# An antibody Fv against tropinone reductase I

The starting design is an antibody Fv that lies across the strands and flanking helices of its target, a tropinone reductase I sequence from Pentapetalae. All structures and binding outcomes here are computed, and experiments might show something different.

Target: MAQEGNGNSSRCSSHNGDNGNRWSLQGMTALVTGGTKGIGHAVVEELARLGATVYTCSRNEAEINECLKDWKSKGFRVAGSACDVSSKSEREKLMFAVSSVFHGKLNILVSLTRP

Starting design: VH: QVQLVQSGAEVKKPGSSVKVSCKASGGNFGDHDYGWVRQAPGQGLEWVGSVLLFSRRTNYARKFQGRVTITADKSSNIAYMELTSLRFEDTAVYYCARPVRYYYLYDDDNDDDNEEVWGQGTTVTVSS VL: QSALTQPPSASGSPGQSVTISCTGTYNDIGRYSMVSWYQQHAGKVPKLMIFEDNKRPSGVPDRFSGSKSGNTASLTVSGLQAEDEADYYCSSYDAGPATYVFGGGTKLTVL

The predicted pose of the binder on its target:
């Protein structure tokens, strides 16, 4: 009777993100406009999975809050705000939020929404 | 209703260090920023620095860079400000404050967190 | 990086309006909508009266108002009352160094 070790079918399955992380974005900061759907959503998740701290925005506050709930459950560091990027005053408020949250250091900018 | 309660008054000699604590009551401690403002006798308010707990960063006024360290202990809900190489000019009341948060984070705490809150102040006296 | 400039004093009689100015640069006053105003009675903790240039926290009476033109922010106290006698400070975020800054303060006297 082969007793599989119990179960440990996990000879190579531990998990983790402990693969040496040569592609890590740990310590990086990112702004992704339009991050609640489509390509923007995928970009936010990939940057955060790689260890970046991400700020995102969309026009729809309810969508941002739903995404932030999901991203928090995945352990991602993501913050956001409602922003209509076609509005100059709202763009300036967004840039204040990014500057103050990241202490003036923005490493990555992904603009997926046209003004 | 969040309150910030600071450690008691301290008397220090020039060249020494002081570490002031700021305990936040209520939840959501790790979702906020905590700032430090000082006021010398008869003088105005002066921003010292902040710890930004979401982004895991610190932000210090240029004047204090190299002498101040602002930290937080999420397990005890305490923020700290340590100021080293004390001078007579560092004699002041040191306030902690939790500013309004203007961006969204999800959290499960039901506190009303979107108001600015100040601690009662900690008097630090530097004398020989 | 530049200090915010306030007049050192201001005064008015009960029932009048008084305006306190706070002048800086584009990077600290003009660029963002992040000017705050604080009231401090002698021996007390500062109290936030205005944030985001012109918004009032809950519980602050509407006779306190904030405005901004170019690189100058203003706090107006209308219907002046004796309890308005206090020191008033502006503050803002300076985008240059990415740090916060206070004005020097204005002592408001109610005559």
């Amino acid at each position: 009777m082969a007793q599989e070790g119990n179960g440990n079918s996990s000879r190579c399955s531990s998990h983790n993100g402990d693969n040496g992380n040569r592609w890590s974005l740990q310590g990086m900061t990112a702004l992704v406009t339009g991050g609640t759907k489509g390509i923007g959503h995928a970009v936010v998740e990939e940057l955060a999975r790689l260890g970046a701290t991400v700020y995102t925005c969309s026009r729809n506050e309810a969508e941002i809050n739903e995404c932030l709930k999901d991203w928090k459950s995945k352990g991602f560091r993501v913050a956001g705000s409602a922003c209509d990027v076609s509005s100059k005053s709202e763009r300036e408020k967004l840039m204040f939020a990014v500057s103050s949250v990241f202490h003036g250091k923005l490493n990555i900018l992904v603009s997926l929404t046209r003004p | 209703q969040v309150q910030l309660v600071q450690s008691g008054a301290e008397v220090k000699k020039p060249g020494s260090s002081v570490k002031v604590s700021c305990k936040a009551s209520g939840g959501n401690f790790g979702d906020h920023d905590y700032g430090w403002v000082r006021q010398a006798p008869g003088q105005g308010l002066e921003w010292v620095g902040s710890v930004l707990l979401f982004s895991r960063r610190t932000n210090y006024a240029r004047k204090f860079q190299g002498r101040v360290t602002i930290t937080a202990d999420k397990s005890s809900n305490i923020a700290y400000m340590e100021l080293t190489s004390l001078r007579f000019e560092d004699t002041a009341v040191y306030y902690c404050a939790r500013p309004v948060r203007y961006y969204y984070l999800y959290d499960d705490d039901n506190d009303d967190d979107n108001e600015e809150v100040w601690g009662q102040g900690t008097t630090v006296t530097v004398s020989s | 990086q530049s200090a915010l400039t306030q007049p050192p004093s201001a005064s008015g009689s009960p029932g009048q309006s008084v305006t306190i100015s706070c002048t800086g640069t584009y990077n600290d006053i003009g660029r963002y909508s992040m000017v705050s105003w604080y009231q401090q009675h002698a021996g007390k903790v500062p109290k936030l009266m205005i944030f985001e240039d012109n918004k009032r926290p809950s519980g602050v009476p509407d006779r306190f108002s904030g405005s901004k033109s170019g690189n100058t922010a203003s706090l107006t106290v209308s219907g002046l009352q004796a309890e308005d006698e206090a020191d008033y400070y502006c503050s803002s975020y300076d985008a240059g160094p990415a740090t916060y800054v206070f004005g020097g303060g204005t002592k408001l006297t109610v005559l």

Numbering is sequential along each chain. Binder residues carry the label VH or VL, and unlabelled residues belong to the target.

In CDR-H2, VH Phe54 rests against Thr53, Arg77, Val78, Ala79 and Val101. CDR-H3 stretches from Phe96, across the strand at Gly80, to the helix bearing Glu61. VL meets the helix running from Glu92 to Ser100. Each trial makes substitutions in the working design, the best so far, and is compared with it.

## CDR-H3 and the Glu61 helix

Trial 1 is VH Y104F/Y106L. VH Tyr104 hydrogen-bonds to Glu61, pairs backbones with Gly80 and touches Ile64 and Ser81, while VH Tyr106 lies against Leu68, Lys69 and Lys72. The computed outcome is strongly negative for binding. The variant cannot be placed reliably, so its contacts are unknown. Losing the hydroxyl that meets Glu61 may matter, as may losing the ring against the helix.

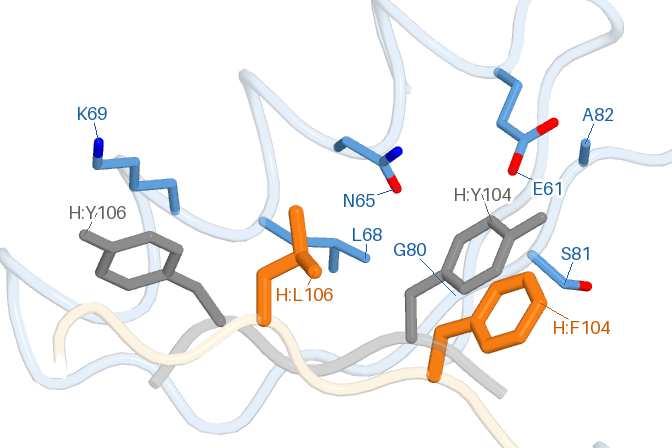
VH Y104F/Y106L near target Glu61, Leu68, Lys69 and Gly80, with old side chains gray, new ones orange and target residues blue. Dashes in these pictures mark polar contacts in a single prediction; the description keeps to bonds found in a majority of the models.

Trial 2, VH V100P/R101K, changes two residues with no stable hold on the target. The variant shows poorer predicted binding. Neither replacement engages the target, and contacts disappear between VH Arg57 and Phe102 and between VL Tyr93 and Ser99. Proline restricts the backbone, so a change in loop shape is one possible cause.

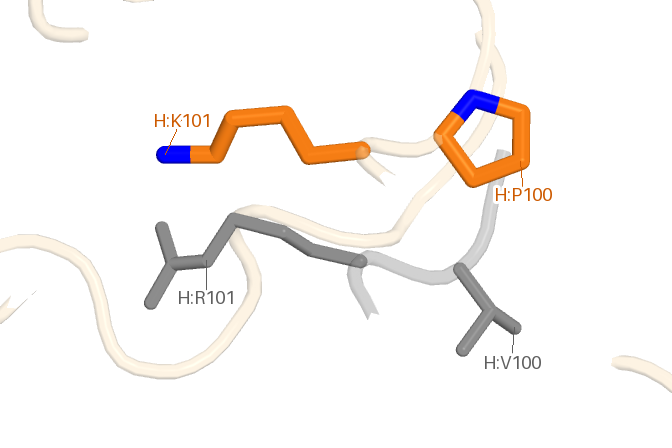
VH V100P/R101K, with no target residue close enough to draw.

Trial 3 is VH D33L/Y104K. VH Asp33, in CDR-H1, has no regular partner, while VH Tyr104 lays its ring beside Ile64 and bonds to Glu61. With both substitutions, the Fv is predicted to bind more tightly, and it becomes the working design. VH Lys104 keeps the Gly80 backbone bond, forms a salt bridge with Glu61 and hydrogen-bonds to Asn65. VH Leu33 grazes Ser100 and His103, and His103 trades a hydrogen bond with VH Asn59 for one with the VH Arg57 backbone. Charge pairing plausibly helps, though either substitution could contribute.

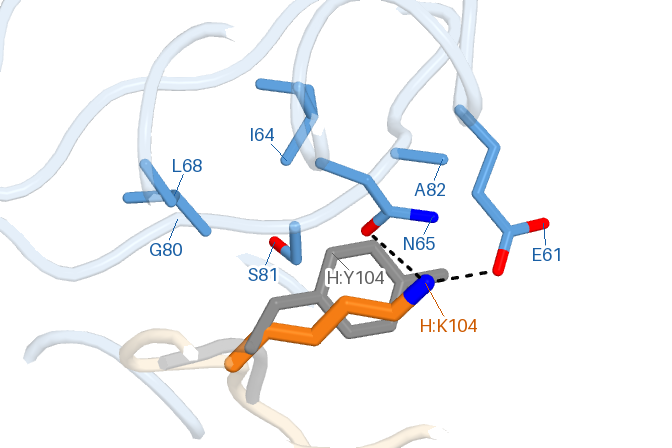
VH Y104K beside target Glu61, Ile64, Asn65 and Gly80.

## The surface around Phe96

Trial 4 is VL R31Q/Y32A, in CDR-L1. VL Arg31 brushes Glu92, and VL Tyr32 covers Met95 and Phe96. The modelled effect on binding is highly unfavorable. VL Gln31 still brushes Glu92, but VL Ala32 loses contact, and VH Lys104 gives up its Asn65 bond. A methyl group is probably too small for this hydrophobic patch, and removing a positive charge near Glu92 may add to the cost.

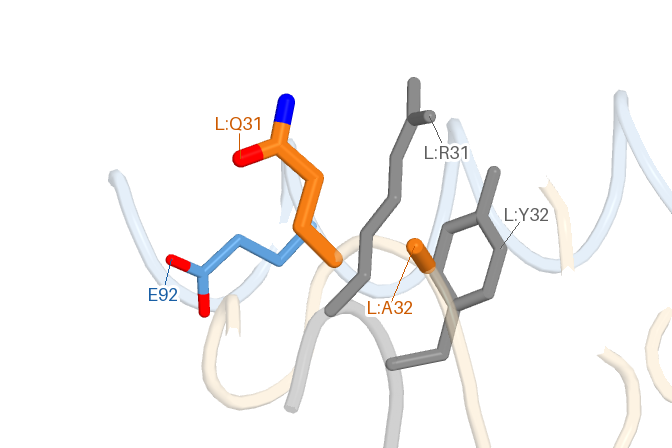
VL R31Q/Y32A near target Glu92, with the old binder laid onto the new pose.

Trial 5 is VH Y102H/Y103M. VH Tyr102 sits against Lys93 and Phe96, and VH Tyr103 against Tyr55 and Val101. Once the pair is introduced, the Fv is expected to be a much weaker binder. No dependable pose emerges. These largely nonpolar surfaces may suit broad tyrosine rings better than a smaller, polar histidine and a flexible methionine.

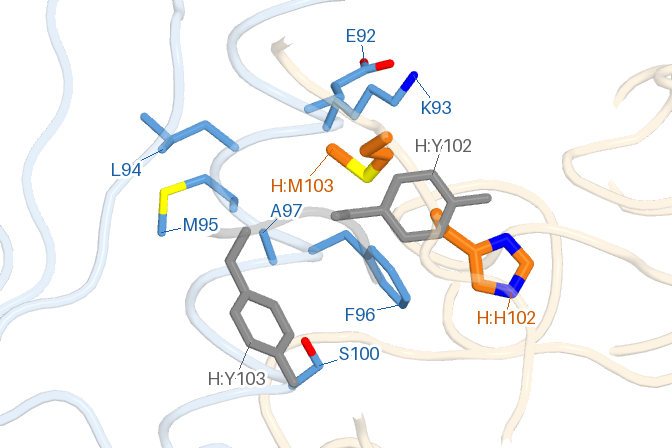
VH Y102H/Y103M laid onto the earlier design's pose, near target Lys93, Phe96 and Ala97.

## CDR-H2 and the Val101–His103 segment

Trial 6 joins VH R57N with VL Y100E. VH Arg57 hydrogen-bonds to the Gly27 backbone and to His103 and lies against Lys105, while VL Tyr100 just reaches Phe96. Against the working design, the computed result is sharply negative. VH Asn57 retains only packing with His103, VL Glu100 finds no partner, and contacts with Asn65, Arg77 and Met95 lapse elsewhere. Asparagine seems too short to reach Gly27, though the new VL charge could also hurt.

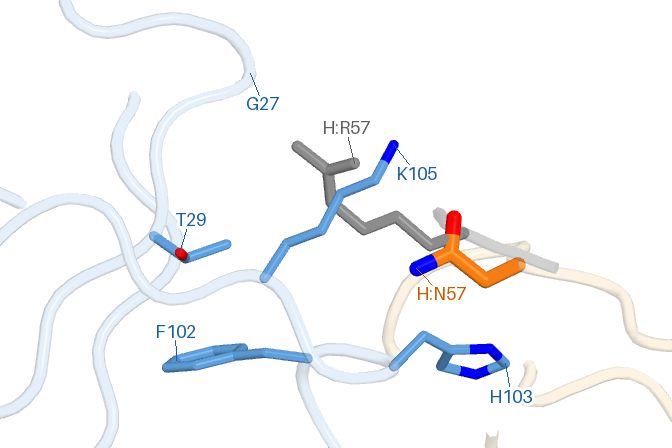
VH R57N near target Gly27, Phe102, His103 and Lys105.

Trial 7 pairs VH S55K with VL Y32F. VH Ser55 hydrogen-bonds to His103 and the Val101 backbone, and VL Tyr32 rests on Met95 and Phe96. This variant shows far poorer predicted binding. Its placement is uncertain. Lysine may crowd a site suited to serine, but that cannot be separated from the loss of the tyrosine hydroxyl.

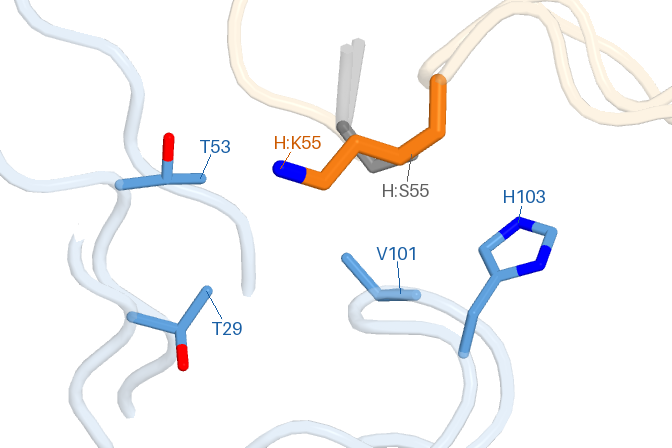
VH S55K among target Thr29, Thr53, Val101 and His103.

Trial 8 is VH L52T/F54D. Both original residues touch Val101, and VH Phe54 also covers Thr53 and the Arg77–Ala79 strand. So changed, the Fv is predicted to bind far more loosely. The pose shifts: VH Thr52 meets His103, VH Asp54 has no lasting contact, and VH Ser55 loses its Val101 bond. VH Leu105 now touches Thr53 and Val101, apparently without compensating. Small polar or charged groups likely make poor cover for this nonpolar patch.

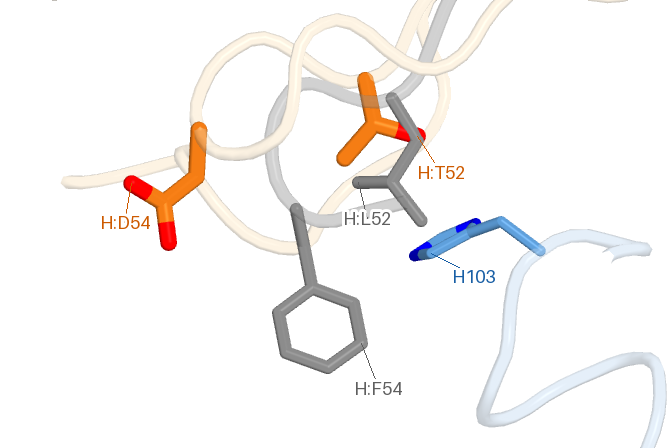
VH L52T/F54D near target His103, with the old binder laid onto the new pose.

## The charged flanks and the hydrophobic center

Trial 9 combines VH K104N with VL E52Y. Each original residue forms a salt bridge, VH Lys104 with Glu61 and VL Glu52 with Lys93. The predicted effect is very unfavorable. There is no trustworthy pose to inspect, but neutral side chains cannot preserve either charge pair, which is a likely explanation.

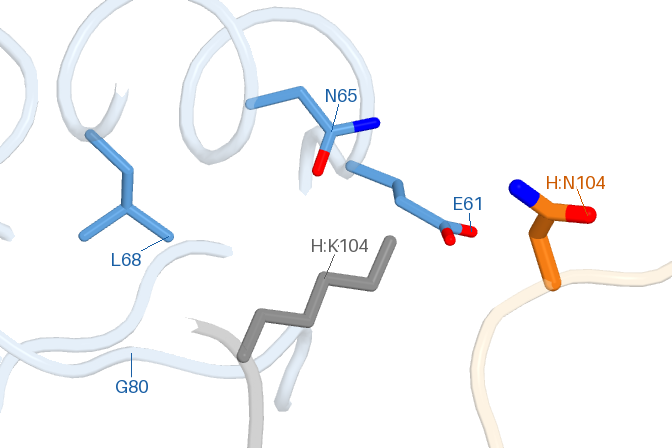
VH K104N laid onto the earlier design's pose, near target Glu61, Asn65, Leu68 and Gly80.

Trial 10 is VH L52F/D107G. VH Leu52 touches Val101, and VH Asp107 has no consistent contact. With these substitutions, the Fv becomes a tighter binder in the prediction, and both are carried forward. VH Phe52 stays on Val101, while VH Gly107 skims Asn65, Leu68 and Lys69. VH Lys104 gains packing against Asn65, and VH Tyr106 leaves Lys69. The ring may fill the space by Val101 better, or glycine may let CDR-H3 settle against the helix.

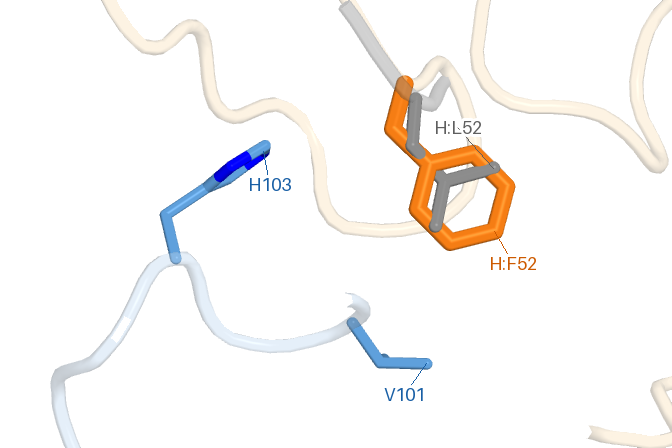
VH L52F beside target Val101 and His103.

## Loop positions at the periphery

Trial 11 makes VH G30S and VL T99Q, at positions with no sustained target contact. The computed outcome is strongly negative for binding. The new residues also stay clear, while VH Tyr102 gains Ala97 and VL Tyr32 loses Met95. These small shifts do not explain so large an effect.

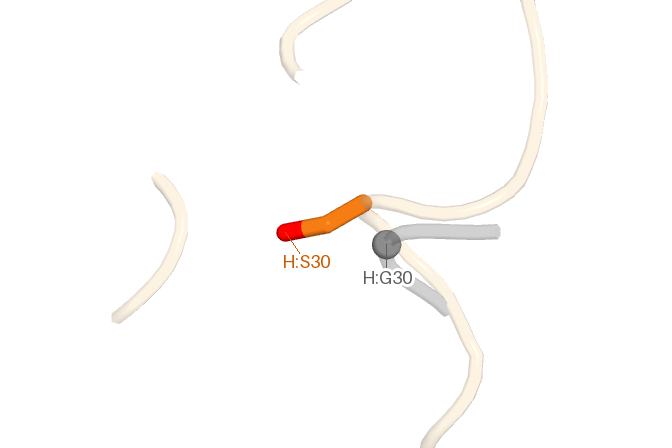
VH G30S, with no target residue near enough to show.

Trial 12, VL N54S/P97L, alters CDR-L2 and CDR-L3 residues that likewise lack steady partners. The variant shows much poorer modelled binding. Neither replacement engages the target, and the contacts offer no explanation. VL Pro97 might help hold its loop in shape.

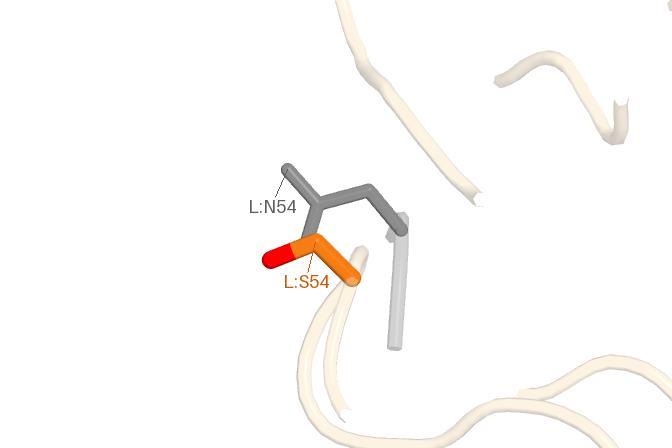
VL N54S, with no target residue within drawing range.

## Side chains along the helices and the strands between them

Trial 13 is VH T58I/K104Y. VH Thr58 lightly touches His103, and VH Lys104 bonds to Glu61, Asn65 and Gly80. With this pair in place, the Fv is expected to bind much more loosely. VH Ile58 keeps the light touch. VH Tyr104 packs broadly and hydrogen-bonds to Glu61 and Gly80, but lacks the salt bridge and the Asn65 hydrogen bond. Together with trial 3, this suggests that charge matters more than bulk here, although neither trial isolates it.

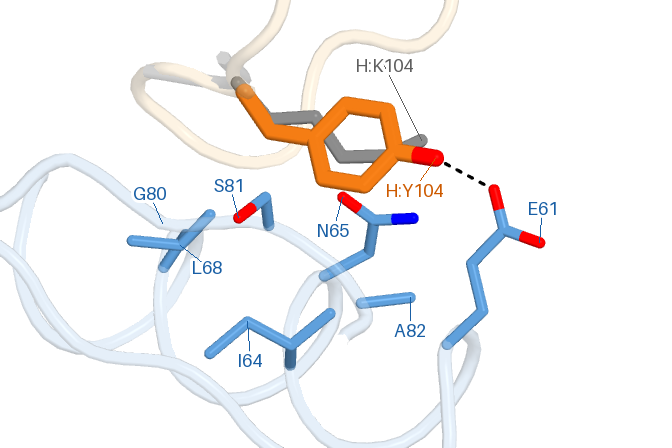
VH K104Y beside target Glu61, Ile64, Asn65 and Gly80.

Trial 14 couples VH G107S with VL Y32G. VH Gly107 skims the helix near Lys69, and VL Tyr32 lies over Glu92, Met95 and Phe96. The computed effect on binding is markedly unfavorable. VH Ser107 rests against Lys69, but VL Gly32 only grazes Glu92 and Phe96, and hydrogen bonds to His103 and the Ser99 backbone vanish elsewhere. As in trial 4, losing the ring is a probable cause, though serine may also restrict CDR-H3.

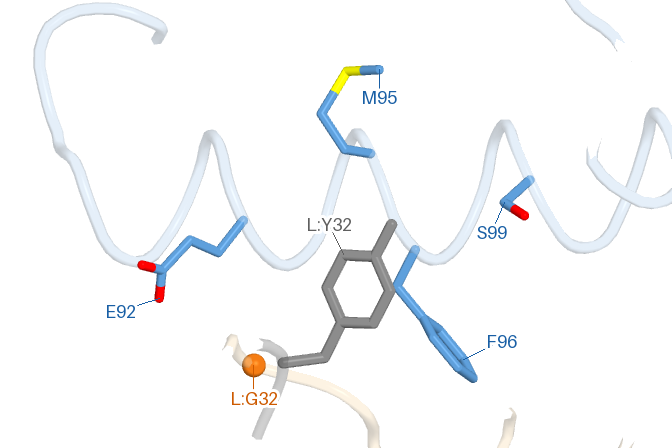
VL Y32G near target Glu92, Met95, Phe96 and Ser99.

Trial 15 is VH Y103F/Y106L. VH Tyr103 contacts Tyr55 and Val101, and VH Tyr106 leans on Lys72. Once both are replaced, the Fv is predicted to be a far weaker binder. Its pose is unresolved. VH Y106L also appears in trial 1, which makes it a suspect, but each trial removes a hydroxyl from another tyrosine too.

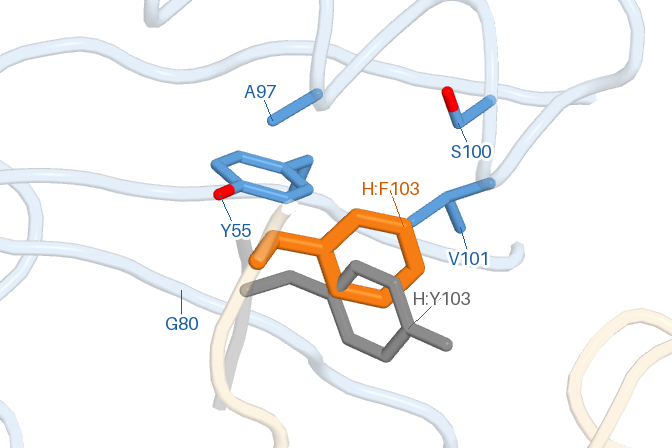
VH Y103F near target Tyr55, Gly80, Ala97 and Val101.

## The interface as a whole

The best design comes from trial 10 and carries VH D33L/L52F/Y104K/D107G, with VL unchanged. It is predicted to bind far better than the starting design, and its interface is modelled with confidence.

Final design: VH: QVQLVQSGAEVKKPGSSVKVSCKASGGNFGDHLYGWVRQAPGQGLEWVGSVFLFSRRTNYARKFQGRVTITADKSSNIAYMELTSLRFEDTAVYYCARPVRYYKLYGDDNDDDNEEVWGQGTTVTVSS VL: QSALTQPPSASGSPGQSVTISCTGTYNDIGRYSMVSWYQQHAGKVPKLMIFEDNKRPSGVPDRFSGSKSGNTASLTVSGLQAEDEADYYCSSYDAGPATYVFGGGTKLTVL

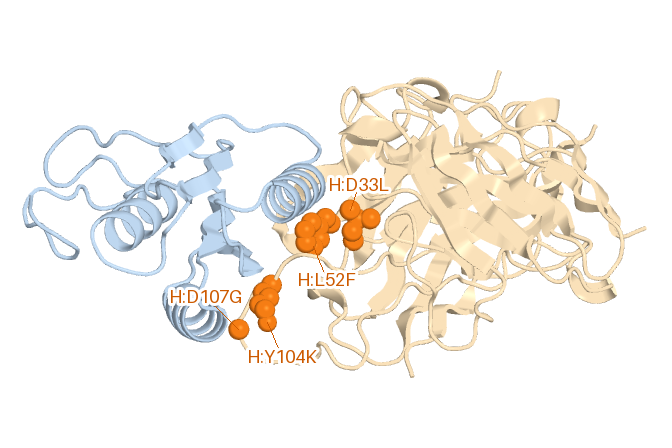
The final complex, with the target pale blue, the binder pale orange and side chains that differ from the start as orange spheres.

Because substitutions come in pairs, preferences at single positions are inferences. The predictions favor an aromatic center: VH Phe52, VH Phe54 and VH Tyr103 around Val101, with VH Tyr102, VL Tyr32 and VL Tyr93 around Phe96. On the flanks they favor complementary charges, with VH Lys104 facing Glu61 and VL Glu52 facing Lys93. Hydrogen bonds to the target backbone come from small VH Ser55 at Val101, long VH Arg57 at Gly27 and the VH Lys104 main chain at Gly80. Beside the Glu61 helix, the favored loop keeps a ring at VH Tyr106, followed by flexible VH Gly107.

The predictions disfavor variants that shrink the contacting rings, put polar groups on the Val101 patch or neutralize the salt bridges. They also urge caution with tyrosine-to-phenylalanine swaps, and with replacing glycine or adding or removing proline in the loops, even where those residues make no steady contact with the target.